An antibody Fv against a bacterial OmpA family protein

An arginine on one helix of the target, a bacterial OmpA family protein, meets two light-chain loops of the starting Fv, with more arginines and an exposed tyrosine nearby. All structures and binding effects described here come from computational prediction, not from experiment.

Target sequence: MKPDGAKILDRLVEFLNQNPDKRVELEGHADWIGTEKYNQGLSERRAASVRNYLVKKGINLNRITTRGFGELKPIADNKTREGRAKNRRVEVKVR

Starting Fv: VH: QVQLVETGGGLVQPGGSLRLSCEASEITLSKYEMTWVRQAPGKGLEWVSLIDEDGNTYLSDSLKGRFTVSRDNSKNTMNLEMNSLRAGDTAVYYCARLGGPNPRIIDVWGQGTTVTVSS VL: AIQLTQSPSSLSASVGDRVTITCQATHDLYTEFNWYQQKPGKAPKLLIYDADSLHTGVPSRFSGSGFGTTFTFTISSLQPEDIATYFCHQSYDSEQIFGPGTKVEIK

A model of the two together, with the target as the first chain:
Amino acid sequence: MKPDGAKILDRLVEFLNQNPDKRVELEGHADWIGTEKYNQGLSERRAASVRNYLVKKGINLNRITTRGFGELKPIADNKTREGRAKNRRVEVKVR
Amino acid sequence: QVQLVETGGGLVQPGGSLRLSCEASEITLSKYEMTWVRQAPGKGLEWVSLIDEDGNTYLSDSLKGRFTVSRDNSKNTMNLEMNSLRAGDTAVYYCARLGGPNPRIIDVWGQGTTVTVSS
Amino acid sequence: AIQLTQSPSSLSASVGDRVTITCQATHDLYTEFNWYQQKPGKAPKLLIYDADSLHTGVPSRFSGSGFGTTFTFTISSLQPEDIATYFCHQSYDSEQIFGPGTKVEIK
Repeated sequence: MKPDGAKILDRLVEFLNQNPDKRVELEGHADWIGTEKYNQGLSERRAASVRNYLVKKGINLNRITTRGFGELKPIADNKTREGRAKNRRVEVKVR
Repeated sequence: QVQLVETGGGLVQPGGSLRLSCEASEITLSKYEMTWVRQAPGKGLEWVSLIDEDGNTYLSDSLKGRFTVSRDNSKNTMNLEMNSLRAGDTAVYYCARLGGPNPRIIDVWGQGTTVTVSS
Repeated sequence: AIQLTQSPSSLSASVGDRVTITCQATHDLYTEFNWYQQKPGKAPKLLIYDADSLHTGVPSRFSGSGFGTTFTFTISSLQPEDIATYFCHQSYDSEQIFGPGTKVEIK
């Protein structure tokens, strides 16, 4: 069973509330369908959607950075439907 | 006001072919991703194909091998070539623009053209 | 491939009622999710984009919400002109997948 992304982010909110000195970097990614310019913009918007969720839940904006990598950092084979699904993601880096 | 107008629908026998055209006014089609979406009588919306700004084409897995999408920039039209038609292809075919507030959101639809596959 | 389910498949409500429609996705779509209205004999019309943003010219009685796999669409006070079928739509990947639709009627 695949966990709900909102539930995962709610756990991140709880962690950040308990650790006020921690910051988070949100890294957006896309699969390779479409142009690189399109996918750069998409990956940035995807990261921003997660940031907006955290801010709505009370995390201060100055604790959050976002960055889009477009299609340029795949973690799975873009030639398969399943690989492309894995590449469409936001990675969370806690500092 | 941006308008999309589909033409080329009609009655065709199973196994036949048909070519749909989508003509745009007040926009240049090659600056947008464009899509075909169909709707069988009484049914929901089913994606058919997409052509991106660079002219790359993508088709629904269920229709590959039978349909081809293309764009003619000199006429500002998008076309759908439909071959080996079956009863299940009976539908209203809409052309549509992806864009507006964000890419990949359909913000302009044509009125649709009806394809009926019947013996 | 991403699959969308939509409930209810149909509903009947009185003018002034609050109407809620829910879509579920098989994949985390973040907020890349949209809602369309289709009246009989007409092309679909965009109402809500990016889960909760109201498209230009759409009455404020329409709203949306959601993140991830569950998205809701609400008409706060149903009007006679809102008789239509409502479709959810994902814009997460290049495949333009729609939900099966919810037919809304007036009692």

Binder residues carry H: or L: for the heavy or light chain, target residues have no prefix, and numbering is sequential along each chain. That arginine, R46, pairs with L:E32 and lies against L:Y30 and L:Y92. CDR-H3 covers the tyrosine, Y38, while framework L:F67 rests on A6, L9, V50 and Y53. Each candidate is made from, and compared with, the reference, meaning the best design so far.

Carrying H:R104K + L:Y30R, the binder is predicted to bind far more weakly. In the reference, H:R104 in CDR-H3 packs against and hydrogen-bonds to Y38. L:Y30 in CDR-L1 lies against R46, V50, R89 and V90 and bonds to the V90 backbone. The candidate has no reliable pose, but arginine is plausibly a poor substitute for a ring between two target arginines.

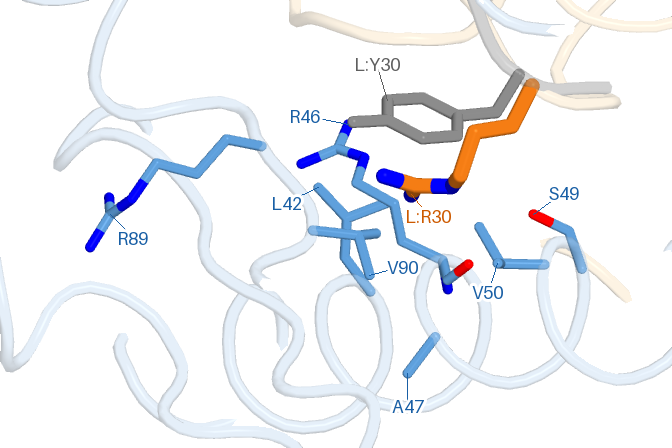
L:Y30R overlaid on the reference pose near R46, V50, R89 and V90, with the old side chain gray, the new one orange and target residues blue. Each close-up shows one of several predicted models, with close polar atoms joined by dashes; some don't hold up in repeat predictions, and the text doesn't count them.

The outcome of H:R104K alone is a predicted loss of binding. Lysine still lies against Y38 but drops the hydrogen bond, and L:F67 loses V50. Positive charge evidently does not replace the flat guanidinium group. This loss is smaller than the pair's, suggesting that L:Y30R adds its own cost.

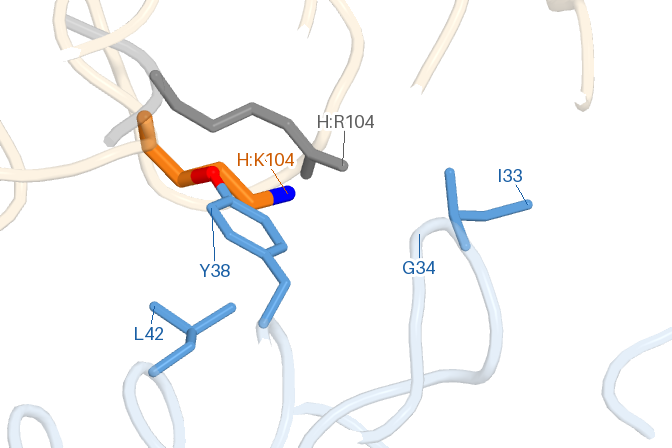
H:R104K beside I33, Y38 and L42.

Following H:D54N + L:Y30R + L:D93T, the modelled complex is much less stable, and its pose is uncertain. H:D54 in CDR-H2 only grazes T35, but L:D93 in CDR-L3 forms a salt bridge with R88 that threonine cannot make. With the L:Y30 ring also gone, the blame cannot be apportioned.

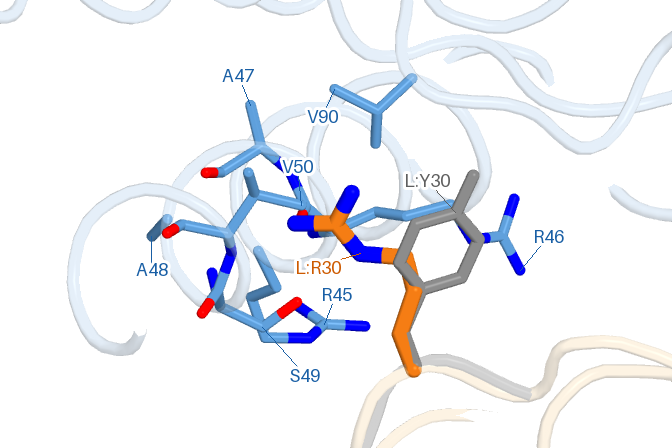
L:Y30R overlaid on the reference pose near R46, V50 and V90.

For L:T31H, the prediction flags a large affinity loss. The CDR-L1 threonine sits against helical S49, and the histidine candidate finds no dependable placement. There may be too little room for a ring.

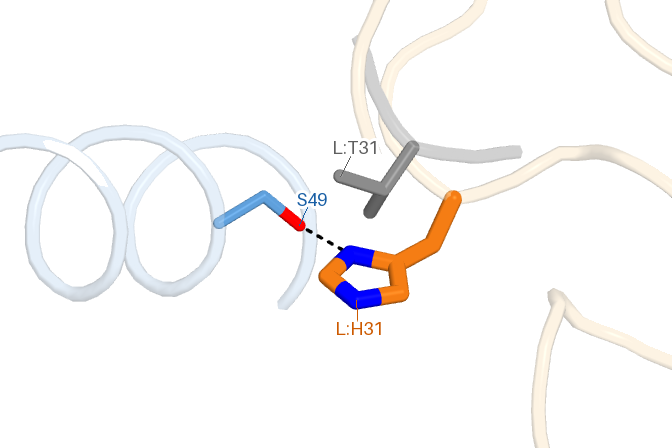
L:T31H beside S49.

With H:P103F + H:R104Y + L:H27R, predicted binding is severely impaired. H:P103 normally touches Y38 and R45, while L:H27 in CDR-L1 just brushes K2. No trustworthy pose emerges. Two adjacent aromatics may crowd CDR-H3 against Y38, though neither is tested alone.

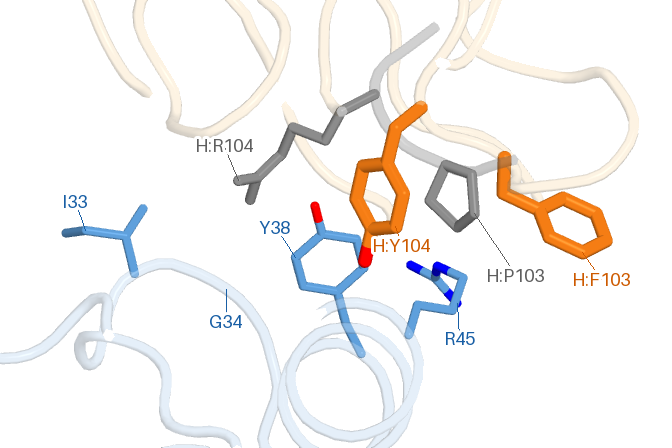
H:R104Y and H:P103F overlaid on the reference pose near Y38 and R45.

The computed result of H:R104D + L:E95T is a large loss of binding, without a settled pose. Aspartate is probably too short to cover Y38 as arginine does, and threonine gives up the salt bridge from L:E95 in CDR-L3 to R81.

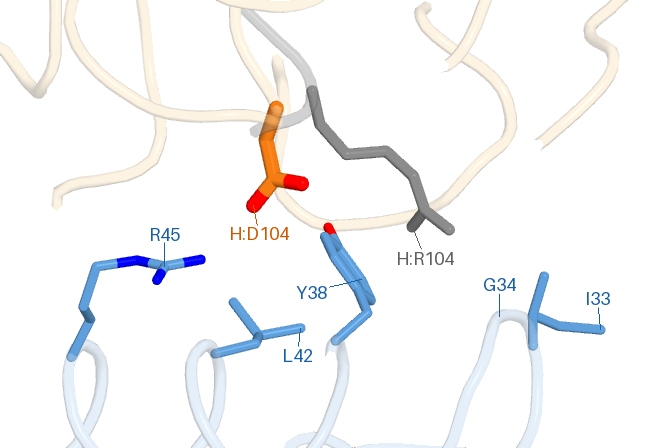
H:R104D overlaid on the reference pose near I33 and Y38.

After H:Y58D + H:R104K + L:D93N, the complex is predicted to be less stable. In CDR-H2, position H:58 trades packing on I33 for salt bridges to R81 and R84. The lysine touches Y38 and L42 and bonds to the I33 backbone, while the asparagine keeps contact with R88 but not the salt bridge. The pose shifts, costing L:Y30 its R46 contact and its bond to V90, and bringing H:K64 near the like charge of R81. The new ion pairs apparently do not repay these changes.

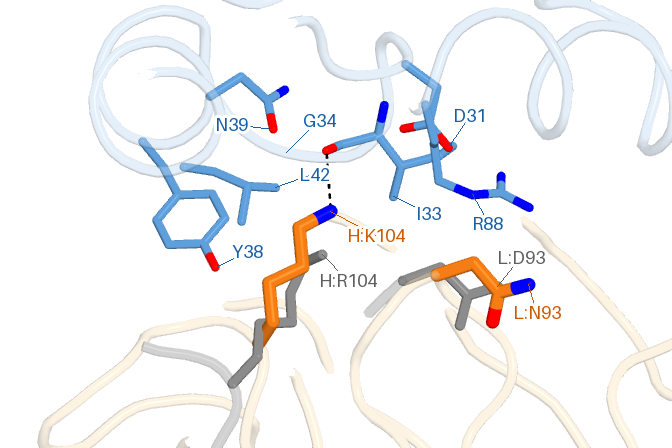
H:R104K and L:D93N with I33, Y38, L42 and R88.

H:D54T + L:E95V registers as a predicted affinity loss, with the pose unresolved. Valine cannot pair with R81, which seems a likelier cost than altering the light touch on T35, but the two are not separated.

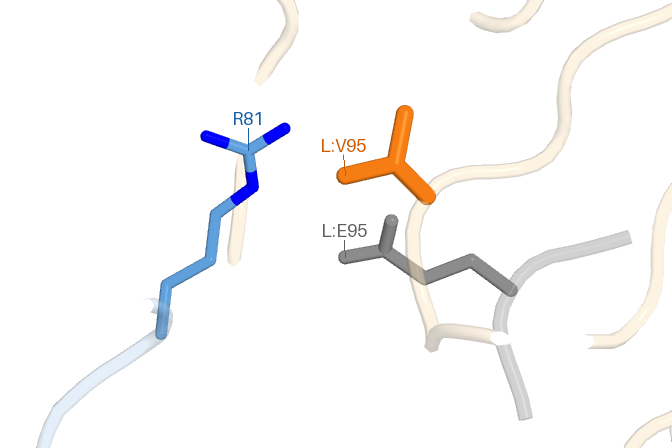
L:E95V beside R81.

Carrying H:P103M + L:E32L + L:E95Q, the binder is expected to bind far less well. Methionine replaces the compact proline against Y38 and R45, and the other mutations remove the acids facing R46 and R81. No pose is reliable, and losing two salt bridges on so basic a surface is a plausible contributor.

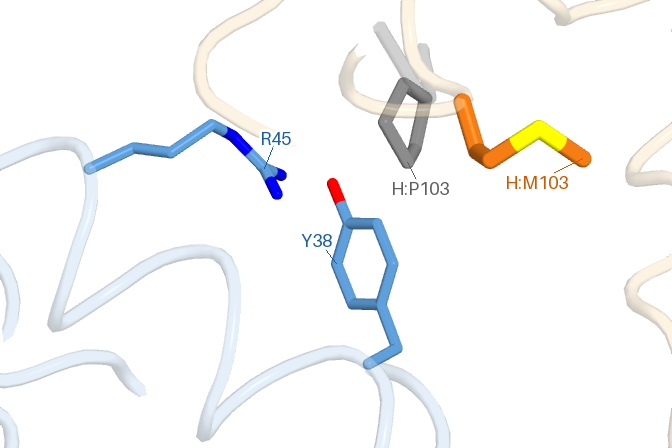
H:P103M overlaid on the reference pose near Y38 and R45.

The outcome of H:D52S is a predicted gain in binding. Neither side chain at this CDR-H2 position makes a steady target contact, and the only new proximity puts H:R104 near the like-charged R46. The contacts do not explain the gain. This candidate becomes the reference.

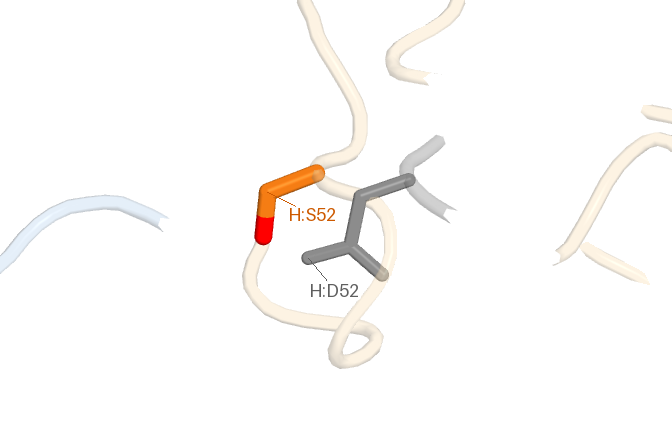
H:D52S, with no target residue close enough to be drawn.

Following H:Y58R + H:R104Y + L:Y30A, the modelled complex is far less stable and cannot be placed reliably. The mutations replace the residues packed against I33, Y38 and the V50/V90 patch all at once. Alanine, in particular, can supply neither the ring surface nor the hydroxyl of L:Y30.

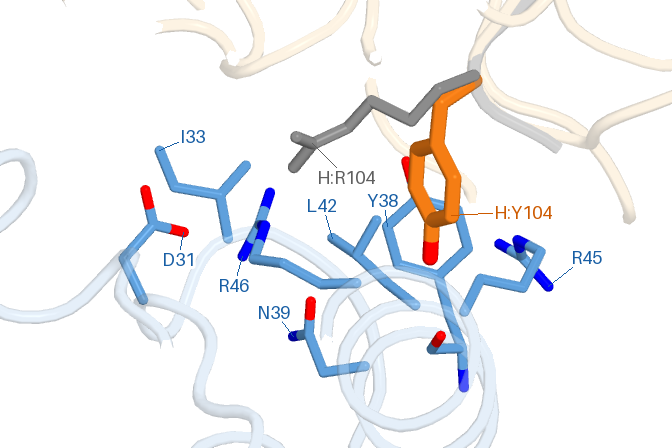
H:R104Y overlaid on the reference pose near Y38, L42 and R46.

For H:P101E + H:R104Y + L:S91L, the prediction flags reduced affinity. Positions H:101 and L:91, in the third CDRs, make no steady target contact before or after. The new tyrosine leaves Y38 to pack against L42 and hydrogen-bond to R46. As the pose shifts, L:Y92 loses R46, and L:D93 takes over the R81 salt bridge from H:D61 while approaching the acidic D31. The rearrangement seems to cost more than it brings.

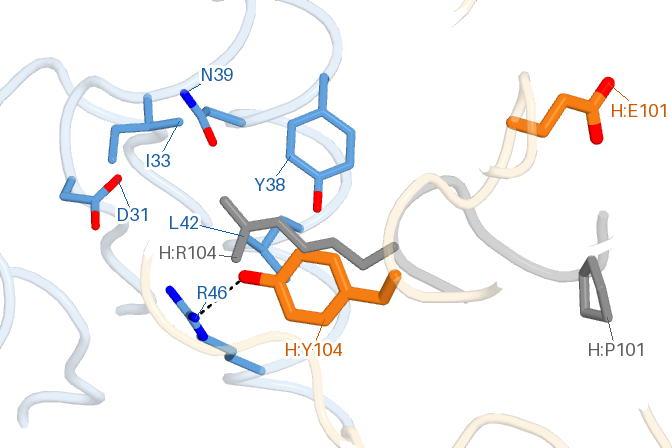
H:R104Y and H:P101E with Y38, L42 and R46.

With H:P103S + L:Y92F, predicted binding improves. Proline's packing on Y38 gives way to a hydrogen bond from the serine backbone, which, unlike proline's, has an amide hydrogen. H:R104 now also bonds to Y38 through its backbone instead of its side chain, and moves clear of R46. H:N102 gains G41, and H:D54 settles onto T35. In CDR-L3, phenylalanine loses the hydroxyl's bond to the R88 backbone but keeps the packing on R46 and R88 and its own backbone bond to R46. A better-seated CDR-H3 is a reasonable explanation, although neither mutation is isolated. Both pass into the reference.

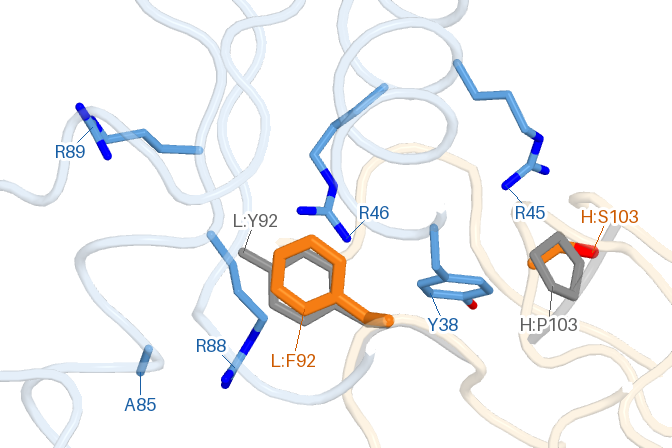
L:Y92F and H:P103S with Y38, R46 and R88.

The computed result of L:T31E is a large loss of binding, with no convincing pose. Although R45 is nearby, an acid does not help here. Like histidine, glutamate is probably too big for the space against S49.

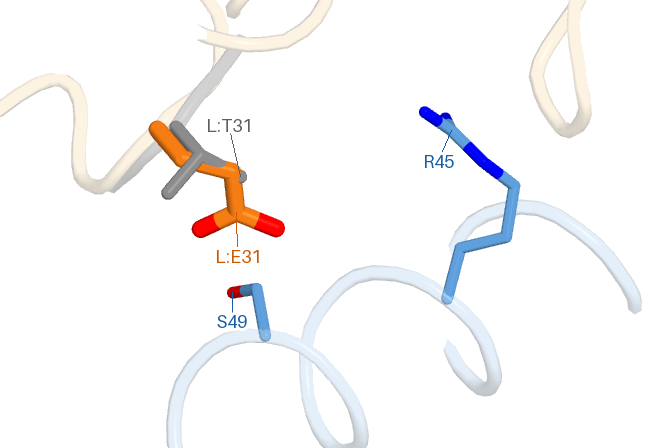
L:T31E overlaid on the reference pose near R45 and S49.

After H:D54G, the complex is predicted to be much less stable. The aspartate packs against T35 in this reference, and glycine makes no steady contact. That seems a small change for so large a drop, so added flexibility in CDR-H2 may contribute.

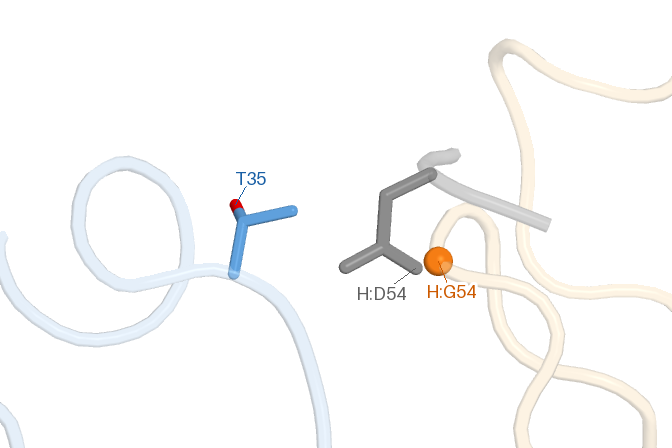
H:D54G beside T35.

L:H27Y + L:T31S + L:Q96L registers as a predicted affinity gain. Tyrosine rests against A85, which histidine only skims in the reference, and serine eases away from S49. Position L:96 in CDR-L3 has no steady target contact either way, and L:F67 loses a contact with G5. Extra ring surface on A85 could account for the gain, but the credit belongs to the set, and all three are kept.

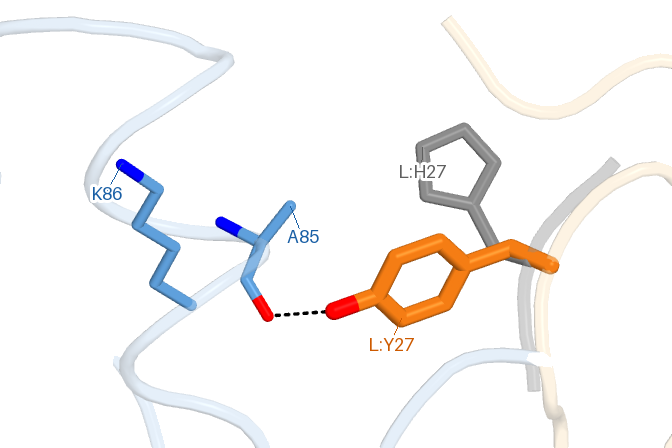
L:H27Y beside A85 and K86.

The best design overall therefore carries H:D52S + H:P103S + L:H27Y + L:T31S + L:Y92F + L:Q96L. It is predicted to bind far better than the start, with a confidently modelled interface.

Final Fv: VH: QVQLVETGGGLVQPGGSLRLSCEASEITLSKYEMTWVRQAPGKGLEWVSLISEDGNTYLSDSLKGRFTVSRDNSKNTMNLEMNSLRAGDTAVYYCARLGGPNSRIIDVWGQGTTVTVSS VL: AIQLTQSPSSLSASVGDRVTITCQATYDLYSEFNWYQQKPGKAPKLLIYDADSLHTGVPSRFSGSGFGTTFTFTISSLQPEDIATYFCHQSFDSELIFGPGTKVEIK

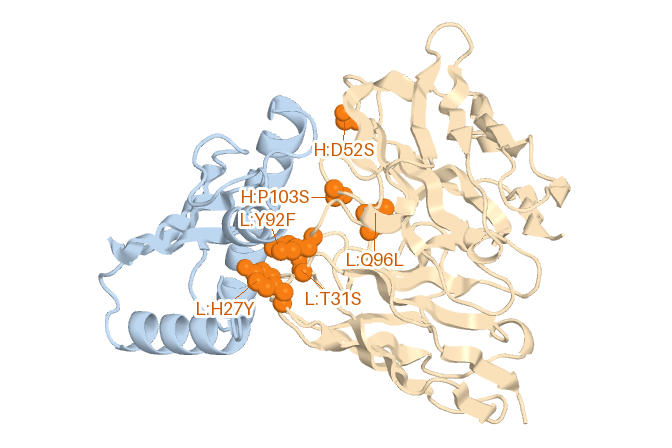
The final complex, with the target pale blue, the binder pale orange and side chains that differ from the start as orange spheres.

On this target, the predictions favor aromatic packing surrounded by acids. The final model has tyrosine at L:30 against R46, V50, R89 and V90, and phenylalanines at L:92 against R46 and R88 and at L:67 against L9, V50 and Y53. Tyrosines at L:27 and H:58 cover A85 and I33. Among the acids, L:E32 meets R46, L:D93 meets R88, and L:E95 and H:D61 share R81, while L:D50 and L:D52 reach R45 and K56. Several of these positions are never varied, or only in combination, so their individual worth is uncertain.

Around Y38, the predictions favor arginine at H:104, with serine at H:103 offering a backbone hydrogen bond. They prefer a small residue, threonine or serine, at L:31, and aspartate at H:54. They argue against bulk facing S49, glycine at H:54, replacing L:Y30 or H:R104, and neutralizing the acids that face the target's arginines.